Q: What surface of the target does the binder cover?

A: A patch of helices and neighbouring loops on a transglycosylase SLT domain-containing protein from an Acidobacteriota bacterium. The binder, an 86-residue minibinder, meets it with two helices. All structures and binding changes here are computed, not measured.

Q: The target reads: MAVEQSADARPQRSLNQWIDALEFAESGNREWIVHRDRDGRDYYGCLQFRDTTFRYYVAKYDLAPNTNAIEVMSLLYDCAFQRRLAARMLRADAENWKHWKGTTKRIGLPPLEAAAPRAIARDQSSHDCGKLKTER

The starting binder reads: KSRKDRDRERAEAILELLQSFLKILASRFKRAMEPLRVIRDARERGPGSPDDTDEKTKRKIKDFRDFLKSLLKEFIKEVKKAEKKR

Here is the predicted structure of the unmutated complex.
């Protein structure tokens, strides 16, 4: 059996590098593309967001305050904005890769550590201050 | 609250939609000029693979037209909503 792609030999990807792979697999880096599936659902832009999913998370993270519907439509086609939204979604909840299940099967899971660089972070317990660990 | 205030608010909402539409068109027009720049650059280099360049340019123009149609549909929809306010 070939041992290519073993976990120890595989280079770790940053979240941004994973999103690069996602963009290429979803759209071939085409910012303004719209694909329609067999059920008539439209998928927009370089990461192929559904309109409803896009609007939900933009509102959830307040990423486009004071914008009207025309401006939101423009953001739906904006690849830099889509990438920023996807990064925010994955940092907030690693399970959000499931919005791209098919592509994730081909390119692999996003890095889990994107969500939690907590070298000095502790639980929500504010009373326990003496447990700081040495970085070495 | 008054009828005059409501008419003014509706006009201002429609004006804001138009300004957003025009601003978005202007900002995206720069990206649409890229196919024309590619054609000019190819002519300056001389004969190459003109069929490849033409297909990429045609695809980009089609994508821009489809974006414009979508943006116009959304604009018309939102203006109609603003006009229906009592």
């Amino acid at each position: 059996m070939a041992v290519e792609q073993s976990a120890d030999a595989r280079p770790q990807r940053s979240l941004n590098q994973w999103i690069d792979a996602l963009e290429f697999a979803e759209s071939g880096n085409r910012e303004w593309i719209v694909h329609r599936d067999r059920d008539g659902r439209d998928y927009y832009g370089c990461l192929q967001f559904r309109d409803t999913t896009f609007r939900y998370y933009v509102a959830k993270y307040d990423l486009a305050p004071n914008t009207n519907a025309i401006e939101v439509m423009s953001l739906l086609y904006d690849c830099a904005f889509q990438r920023r939204l996807a990064a925010r979604m994955l940092r907030a909840d690693a399970e959000n890769w499931k919005h791209w299940k098919g592509t994730t099967k081909r390119i692999g899971l996003p890095p889990l550590e994107a969500a939690a660089p907590r070298a000095i972070a502790r639980d929500q317990s504010s009373h326990d201050c003496g447990k700081l660990k040495t970085e070495r | 609250k008054s009828r005059k205030d409501r008419d003014r608010e509706r006009a201002e909402a429609i004006l804001e939609l138009l300004q957003s539409f025009l601003k978005i068109l202007a900002s995206r027009f720069k990206r649409a000029m890229e196919p024309l720049r590619v054609i000019r650059d190819a002519r300056e280099r001389g004969p190459g693979s003109p069929d490849d360049t033409d297909e990429k340019t045609k695809r980009k123009i089609k994508d821009f037209r489809d974006f414009l149609k979508s943006l116009l549909k959304e604009f018309i929809k939102e203006v109609k909503k603003a006009e229906k306010k009592r």

Round one puts glutamine in place of the binder's Phe21, which grazes target Ile70, and valine in place of its Arg28, which lies against target Trp32 and hydrogen-bonds to target Ser74. Does that compromise recognition?

A: Yes, predicted recognition is compromised, and no reliable bound arrangement emerges. Valine cannot make arginine's hydrogen bonds, but either mutation could be responsible. The start remains the working design.

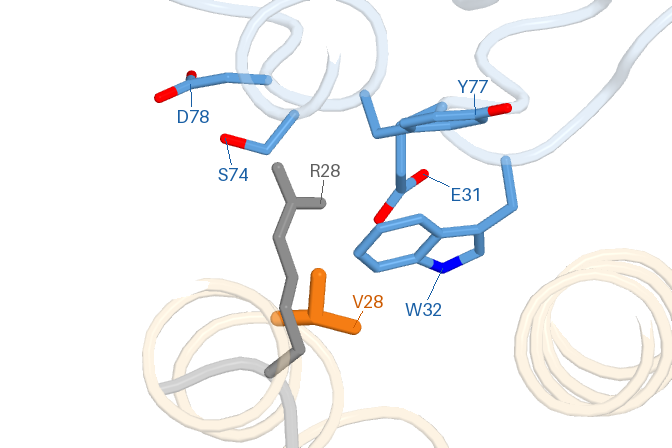
Valine in place of binder Arg28 near target Trp32 and Ser74, with the old side chain gray, the new orange and target residues blue. Each close-up shows one of several predicted models, with close polar atoms joined by dashes; some don't hold up in repeat predictions, and the text doesn't count them.

Q: Is it bad news to put lysine in place of binder Phe67, which touches target Tyr77, and valine in place of binder Leu71, which touches target Ile70?

A: Yes, predicted binding suffers badly, with no trustworthy placement. Adding charge and removing bulk together probably spoils a hydrophobic contact surface.

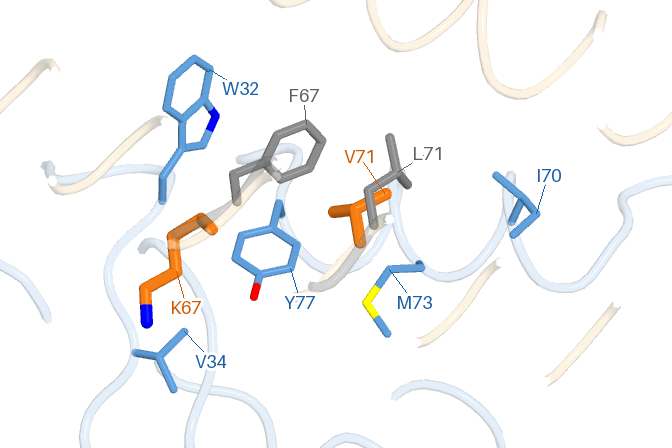
Lysine and valine in place of binder Phe67 and Leu71, overlaid on the earlier pose near target Ile70 and Tyr77.

Q: Would alanine alone in place of binder Leu71, beside target Ile70, compromise the hold?

A: Likely so: the modelled hold weakens and the placement is uncertain. A methyl group is presumably too short to reach the target.

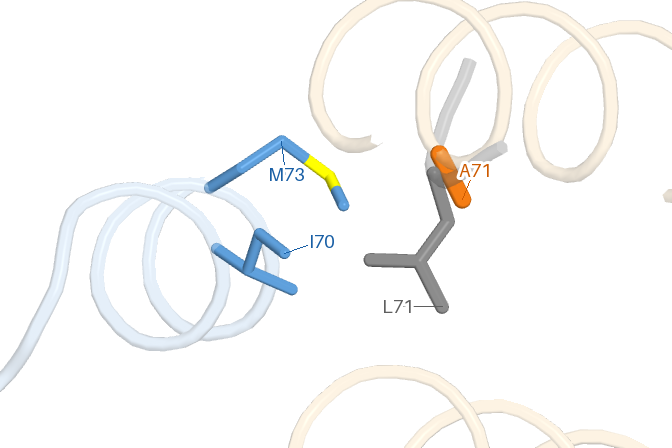
Alanine in place of binder Leu71, near target Ile70 and Met73.

Q: Does methionine in place of that same Leu71 compromise recognition?

A: No, predicted recognition improves. Methionine keeps contact with target Ile70 and also reaches target Met73 and Ser74, suggesting that a long, flexible, nonpolar chain fits here. Binder Ala32 now meets target Trp32 too. Met71 enters the working design.

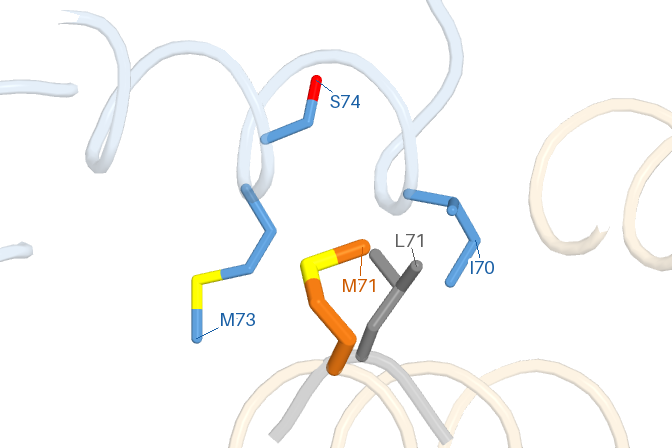
Methionine in place of binder Leu71, near target Ile70, Met73 and Ser74.

Q: Next come lysine in place of binder Arg31 and leucine in place of binder Ala32. Both old residues touch target Trp32, and the arginine forms a salt bridge with target Glu31. Bad news for binding?

A: No, good news: predicted binding rises, and both are kept. Lysine preserves the salt bridge and both still touch the tryptophan. Leucine may cover more of its ring, though neither mutation appears alone.

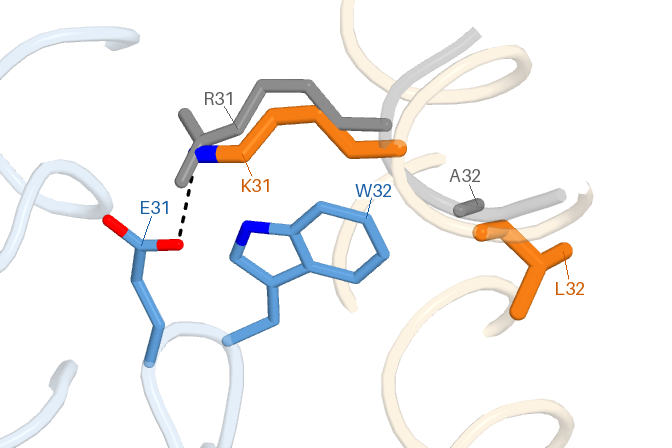
Lysine and leucine in place of binder Arg31 and Ala32, near target Glu31 and Trp32.

Q: Take phenylalanine in place of that Lys31, and valine in place of binder Ile24, which touches target Ile70, Glu71 and Ser74. Would the hold be compromised?

A: Yes, it is expected to loosen. Valine reaches only target Ser74, and phenylalanine stays against target Trp32 but cannot form the salt bridge. Binder Leu17 and Leu32 also lose their contacts, so several losses may contribute.

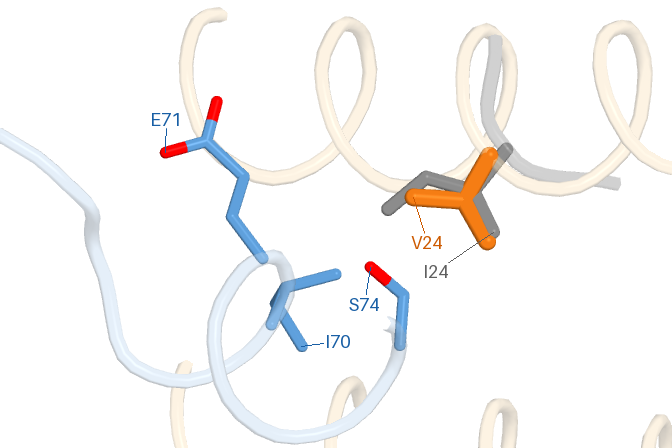
Valine in place of binder Ile24, near target Ile70, Glu71 and Ser74.

Q: What about glutamine in place of binder Phe64, which rests on target Trp32, and arginine in place of binder Glu78, which touches target Ala69 and Ile70? Does recognition suffer?

A: Yes, in the prediction it does. Glutamine still meets the tryptophan but offers no aromatic face. Arginine loses target Ile70 and brings positive charge near target Arg55. Either could be costly.

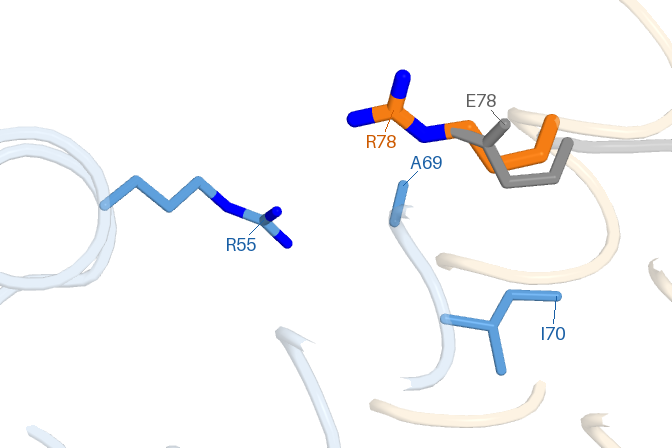
Arginine in place of binder Glu78, near target Arg55, Ala69 and Ile70.

Q: Is tyrosine in place of binder Ile24, against target Ile70, Glu71 and Ser74, bad news?

A: Yes, computed binding falls. Tyrosine hydrogen-bonds to target Glu71 but gives up Ile70, while binder Ser20 loses its own bond to that glutamate. The ring may be too bulky, displacing a neighbour to make its contact.

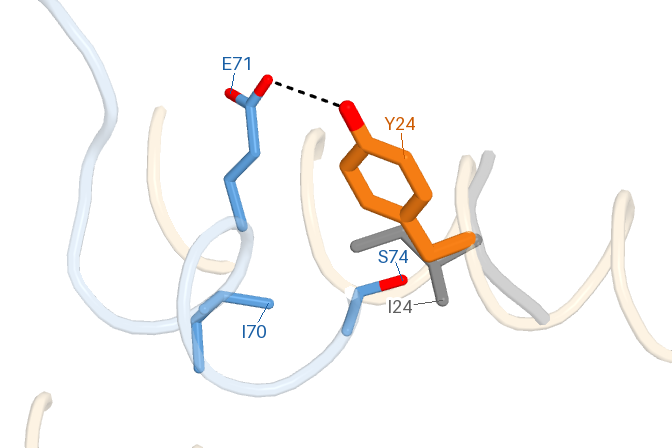
Tyrosine in place of binder Ile24, near target Ile70, Glu71 and Ser74.

Q: Consider tyrosine in place of binder Pro35, which has no lasting target contact, and asparagine in place of binder Ser70, which hydrogen-bonds to target Tyr77. Would they compromise the hold?

A: Unlikely; the modelled hold tightens, and both join the working design. Asparagine keeps the hydrogen bond, tyrosine makes no lasting contact, and binder Lys60 now touches target Trp32. The contacts explain little, though removing a proline might steady the first helix.

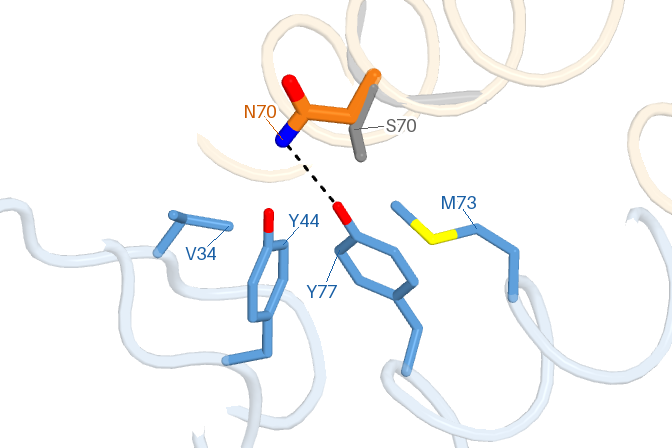
Asparagine in place of binder Ser70, near target Val34, Tyr44, Met73 and Tyr77.

Q: Binder Leu32 and Phe64 both lie against target Trp32. Do lysine in place of Leu32 and leucine in place of Phe64 compromise recognition?

A: Yes, predicted recognition drops sharply. Lysine still touches the tryptophan, but the new leucine only brushes it and binder Lys60 loses contact. That ring seems to favor broad, nonpolar cover.

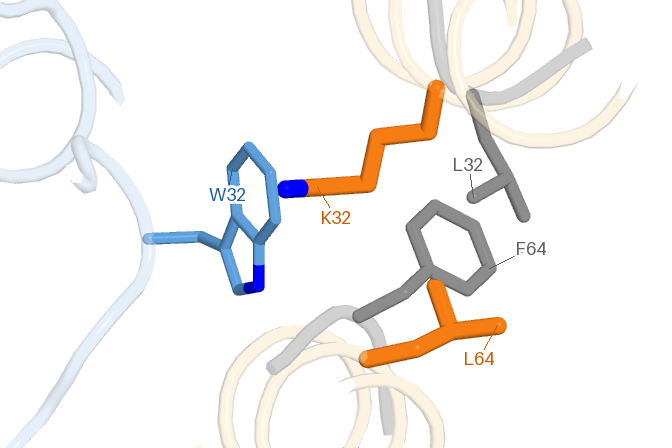
Lysine and leucine in place of binder Leu32 and Phe64, near target Trp32.

Q: Is lysine in place of binder Met71, which touches target Ile70, Met73 and Ser74, bad news?

A: Yes, predicted binding suffers greatly, and no dependable complex emerges. Lysine has comparable reach, so the likely problem is burying its charge among hydrophobic side chains.

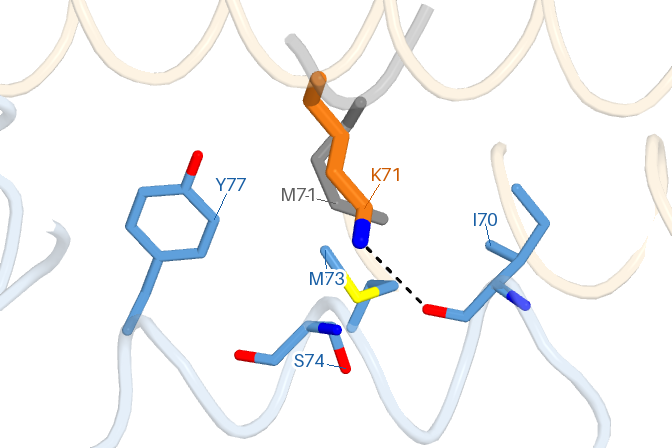
Lysine in place of binder Met71, near target Ile70, Met73, Ser74 and Tyr77.

Q: Binder Arg59 sits near the like-charged target Arg30. Binder Asp63 forms a salt bridge with that target arginine and touches target Trp32 and Ile33. Would glutamate in place of Arg59 and asparagine in place of Asp63 compromise the hold?

A: Yes, the computed hold is far weaker. Glutamate gains a salt bridge to target Arg30, but asparagine loses that bridge and the Ile33 contact. Binder Lys31 and Leu32 also leave target Trp32. Moving the negative charge may shift the binder unfavorably.

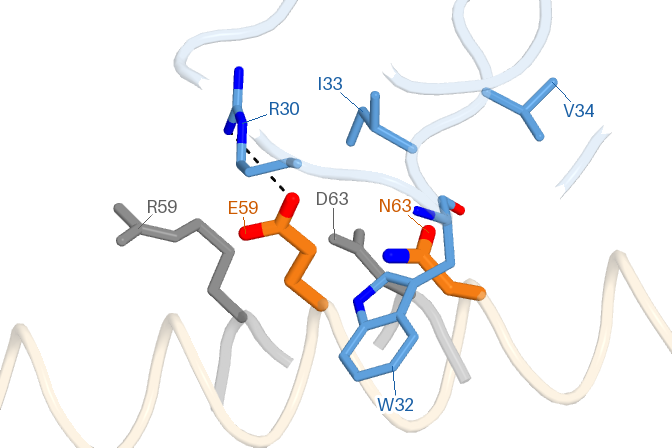
Glutamate and asparagine in place of binder Arg59 and Asp63, near target Arg30, Trp32 and Ile33.

Q: Now asparagine in place of binder Ile24, beside target Ile70, Glu71 and Ser74, and tyrosine in place of binder Glu74, which pairs with target Arg55 and touches Ile70 and Met73. Is recognition compromised?

A: No, predicted recognition is essentially unaffected, and neither is kept. Asparagine hydrogen-bonds to target Ser74 but leaves the other two. Tyrosine trades the salt bridge for a hydrogen bond and adds target Ala69, while binder Asn70 loses its bond to target Tyr77. Gains and losses may cancel.

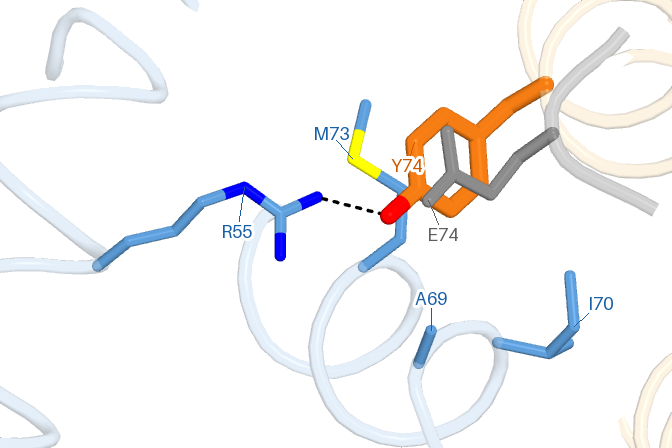
Tyrosine in place of binder Glu74, near target Arg55, Ala69, Ile70 and Met73.

Q: Is it bad news to have threonine in place of that same Ile24, with asparagine in place of binder Arg28, which touches target Trp32 and bonds to the backbone of target Ser74?

A: No, predicted binding rises, and both are carried forward. Threonine hydrogen-bonds to target Ser74, and asparagine to target Trp32. Binder Lys60 gains a salt bridge with target Glu31 and binder Phe67 reaches the tryptophan, although binder Glu74 loses its bridge. Compact polar residues may let the helices settle better, but the credit belongs to the pair.

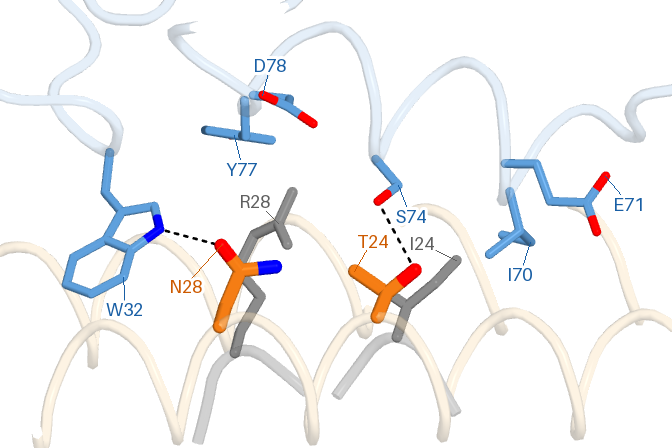
Threonine and asparagine in place of binder Ile24 and Arg28, near target Trp32, Ile70, Glu71 and Ser74.

Q: Would serine in place of both binder Gln19 and Arg45, neither in steady contact with the target, compromise the hold?

A: Unlikely; the modelled hold stays about the same. The serines make no steady contact either, which probably explains it. The working design stands.

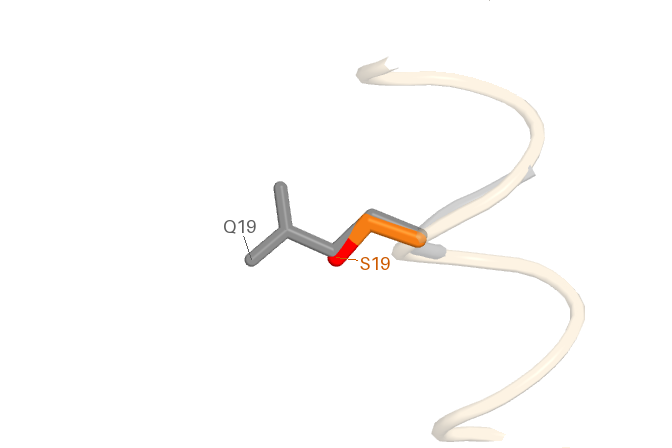
Serine in place of binder Gln19, with no target residue close enough to draw.

Q: Does recognition suffer with histidine in place of binder Phe64, against target Trp32, and glutamine in place of binder Glu78, against target Ala69 and Ile70?

A: Yes, predicted recognition is severely compromised. Histidine still touches the tryptophan, but glutamine loses target Ile70, and binder Thr24 and Asn28 lose their hydrogen bonds. A smaller, more polar ring may seat the binder differently, though the glutamine could also contribute.

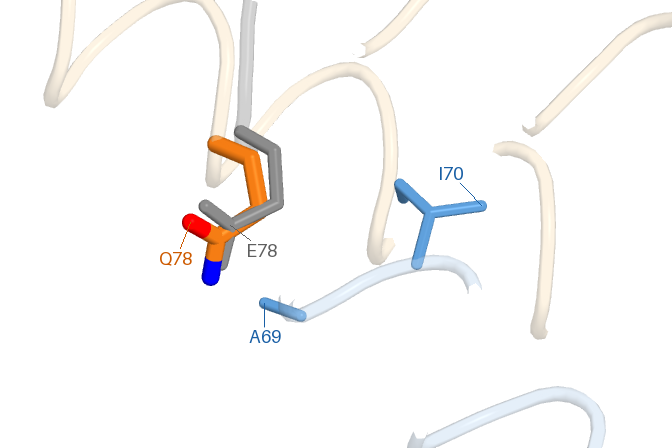
Glutamine in place of binder Glu78, near target Ala69 and Ile70.

Q: Take phenylalanine in place of binder Leu17, which touches target Asn68, and tyrosine in place of binder Glu74, which touches target Ile70 and Met73. Bad news?

A: No, the prediction is neutral, and neither is adopted. Phenylalanine adds target Ile70 and tyrosine hydrogen-bonds to target Arg55, but binder Asn70 again loses its bond to target Tyr77, perhaps offsetting the gains.

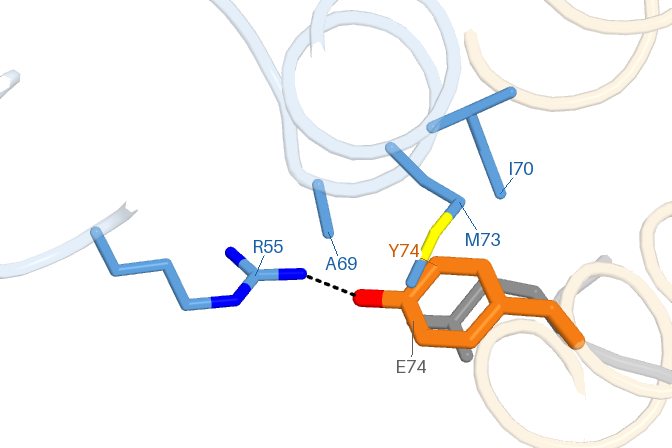
Tyrosine in place of binder Glu74, with target Arg55, Ala69, Ile70 and Met73.

Q: Which design comes out best overall?

A: The one carrying Thr24, Asn28, Lys31, Leu32, Tyr35, Asn70 and Met71. It is predicted to bind far better than the start, with a confidently modelled interface: KSRKDRDRERAEAILELLQSFLKTLASNFKKLMEYLRVIRDARERGPGSPDDTDEKTKRKIKDFRDFLKNMLKEFIKEVKKAEKKR

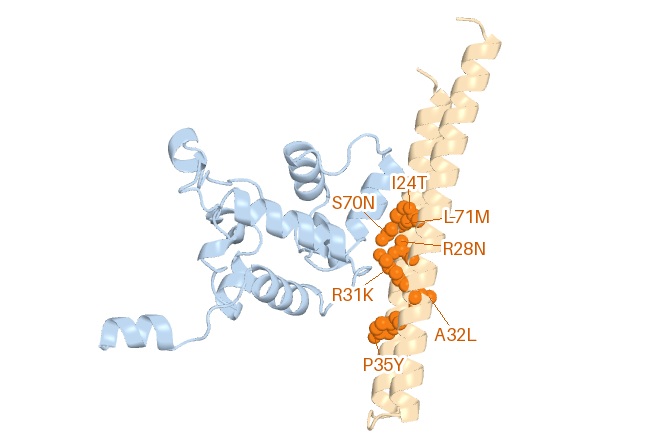
The final complex, with the target pale blue, the binder pale orange and side chains that differ from the start as orange spheres.

Q: So what does this target want from a binder?

A: The predictions favor nonpolar cover for target Trp32, supplied by binder Leu32, Phe64 and Phe67, and a long, uncharged chain at binder position 71, where methionine ends up against target Met73 and Tyr77.

Around these, they favor compact hydrogen-bonding residues: binder Ser20 for target Asn68 and Glu71, Thr24 for target Ser74, Asn28 for target Trp32 and Asn70 for target Tyr77. Binder Asp63 and Lys60 complement the charges of target Arg30 and Glu31, while binder Glu74 and Glu78 flank target Ile70.

The clearest things to avoid are alanine or lysine at binder position 71 and tyrosine at 24. Every variant replacing binder Phe64, Phe67, Asp63 or Glu78 is also predicted to bind worse, though each carries a second mutation, so those cautions are less certain.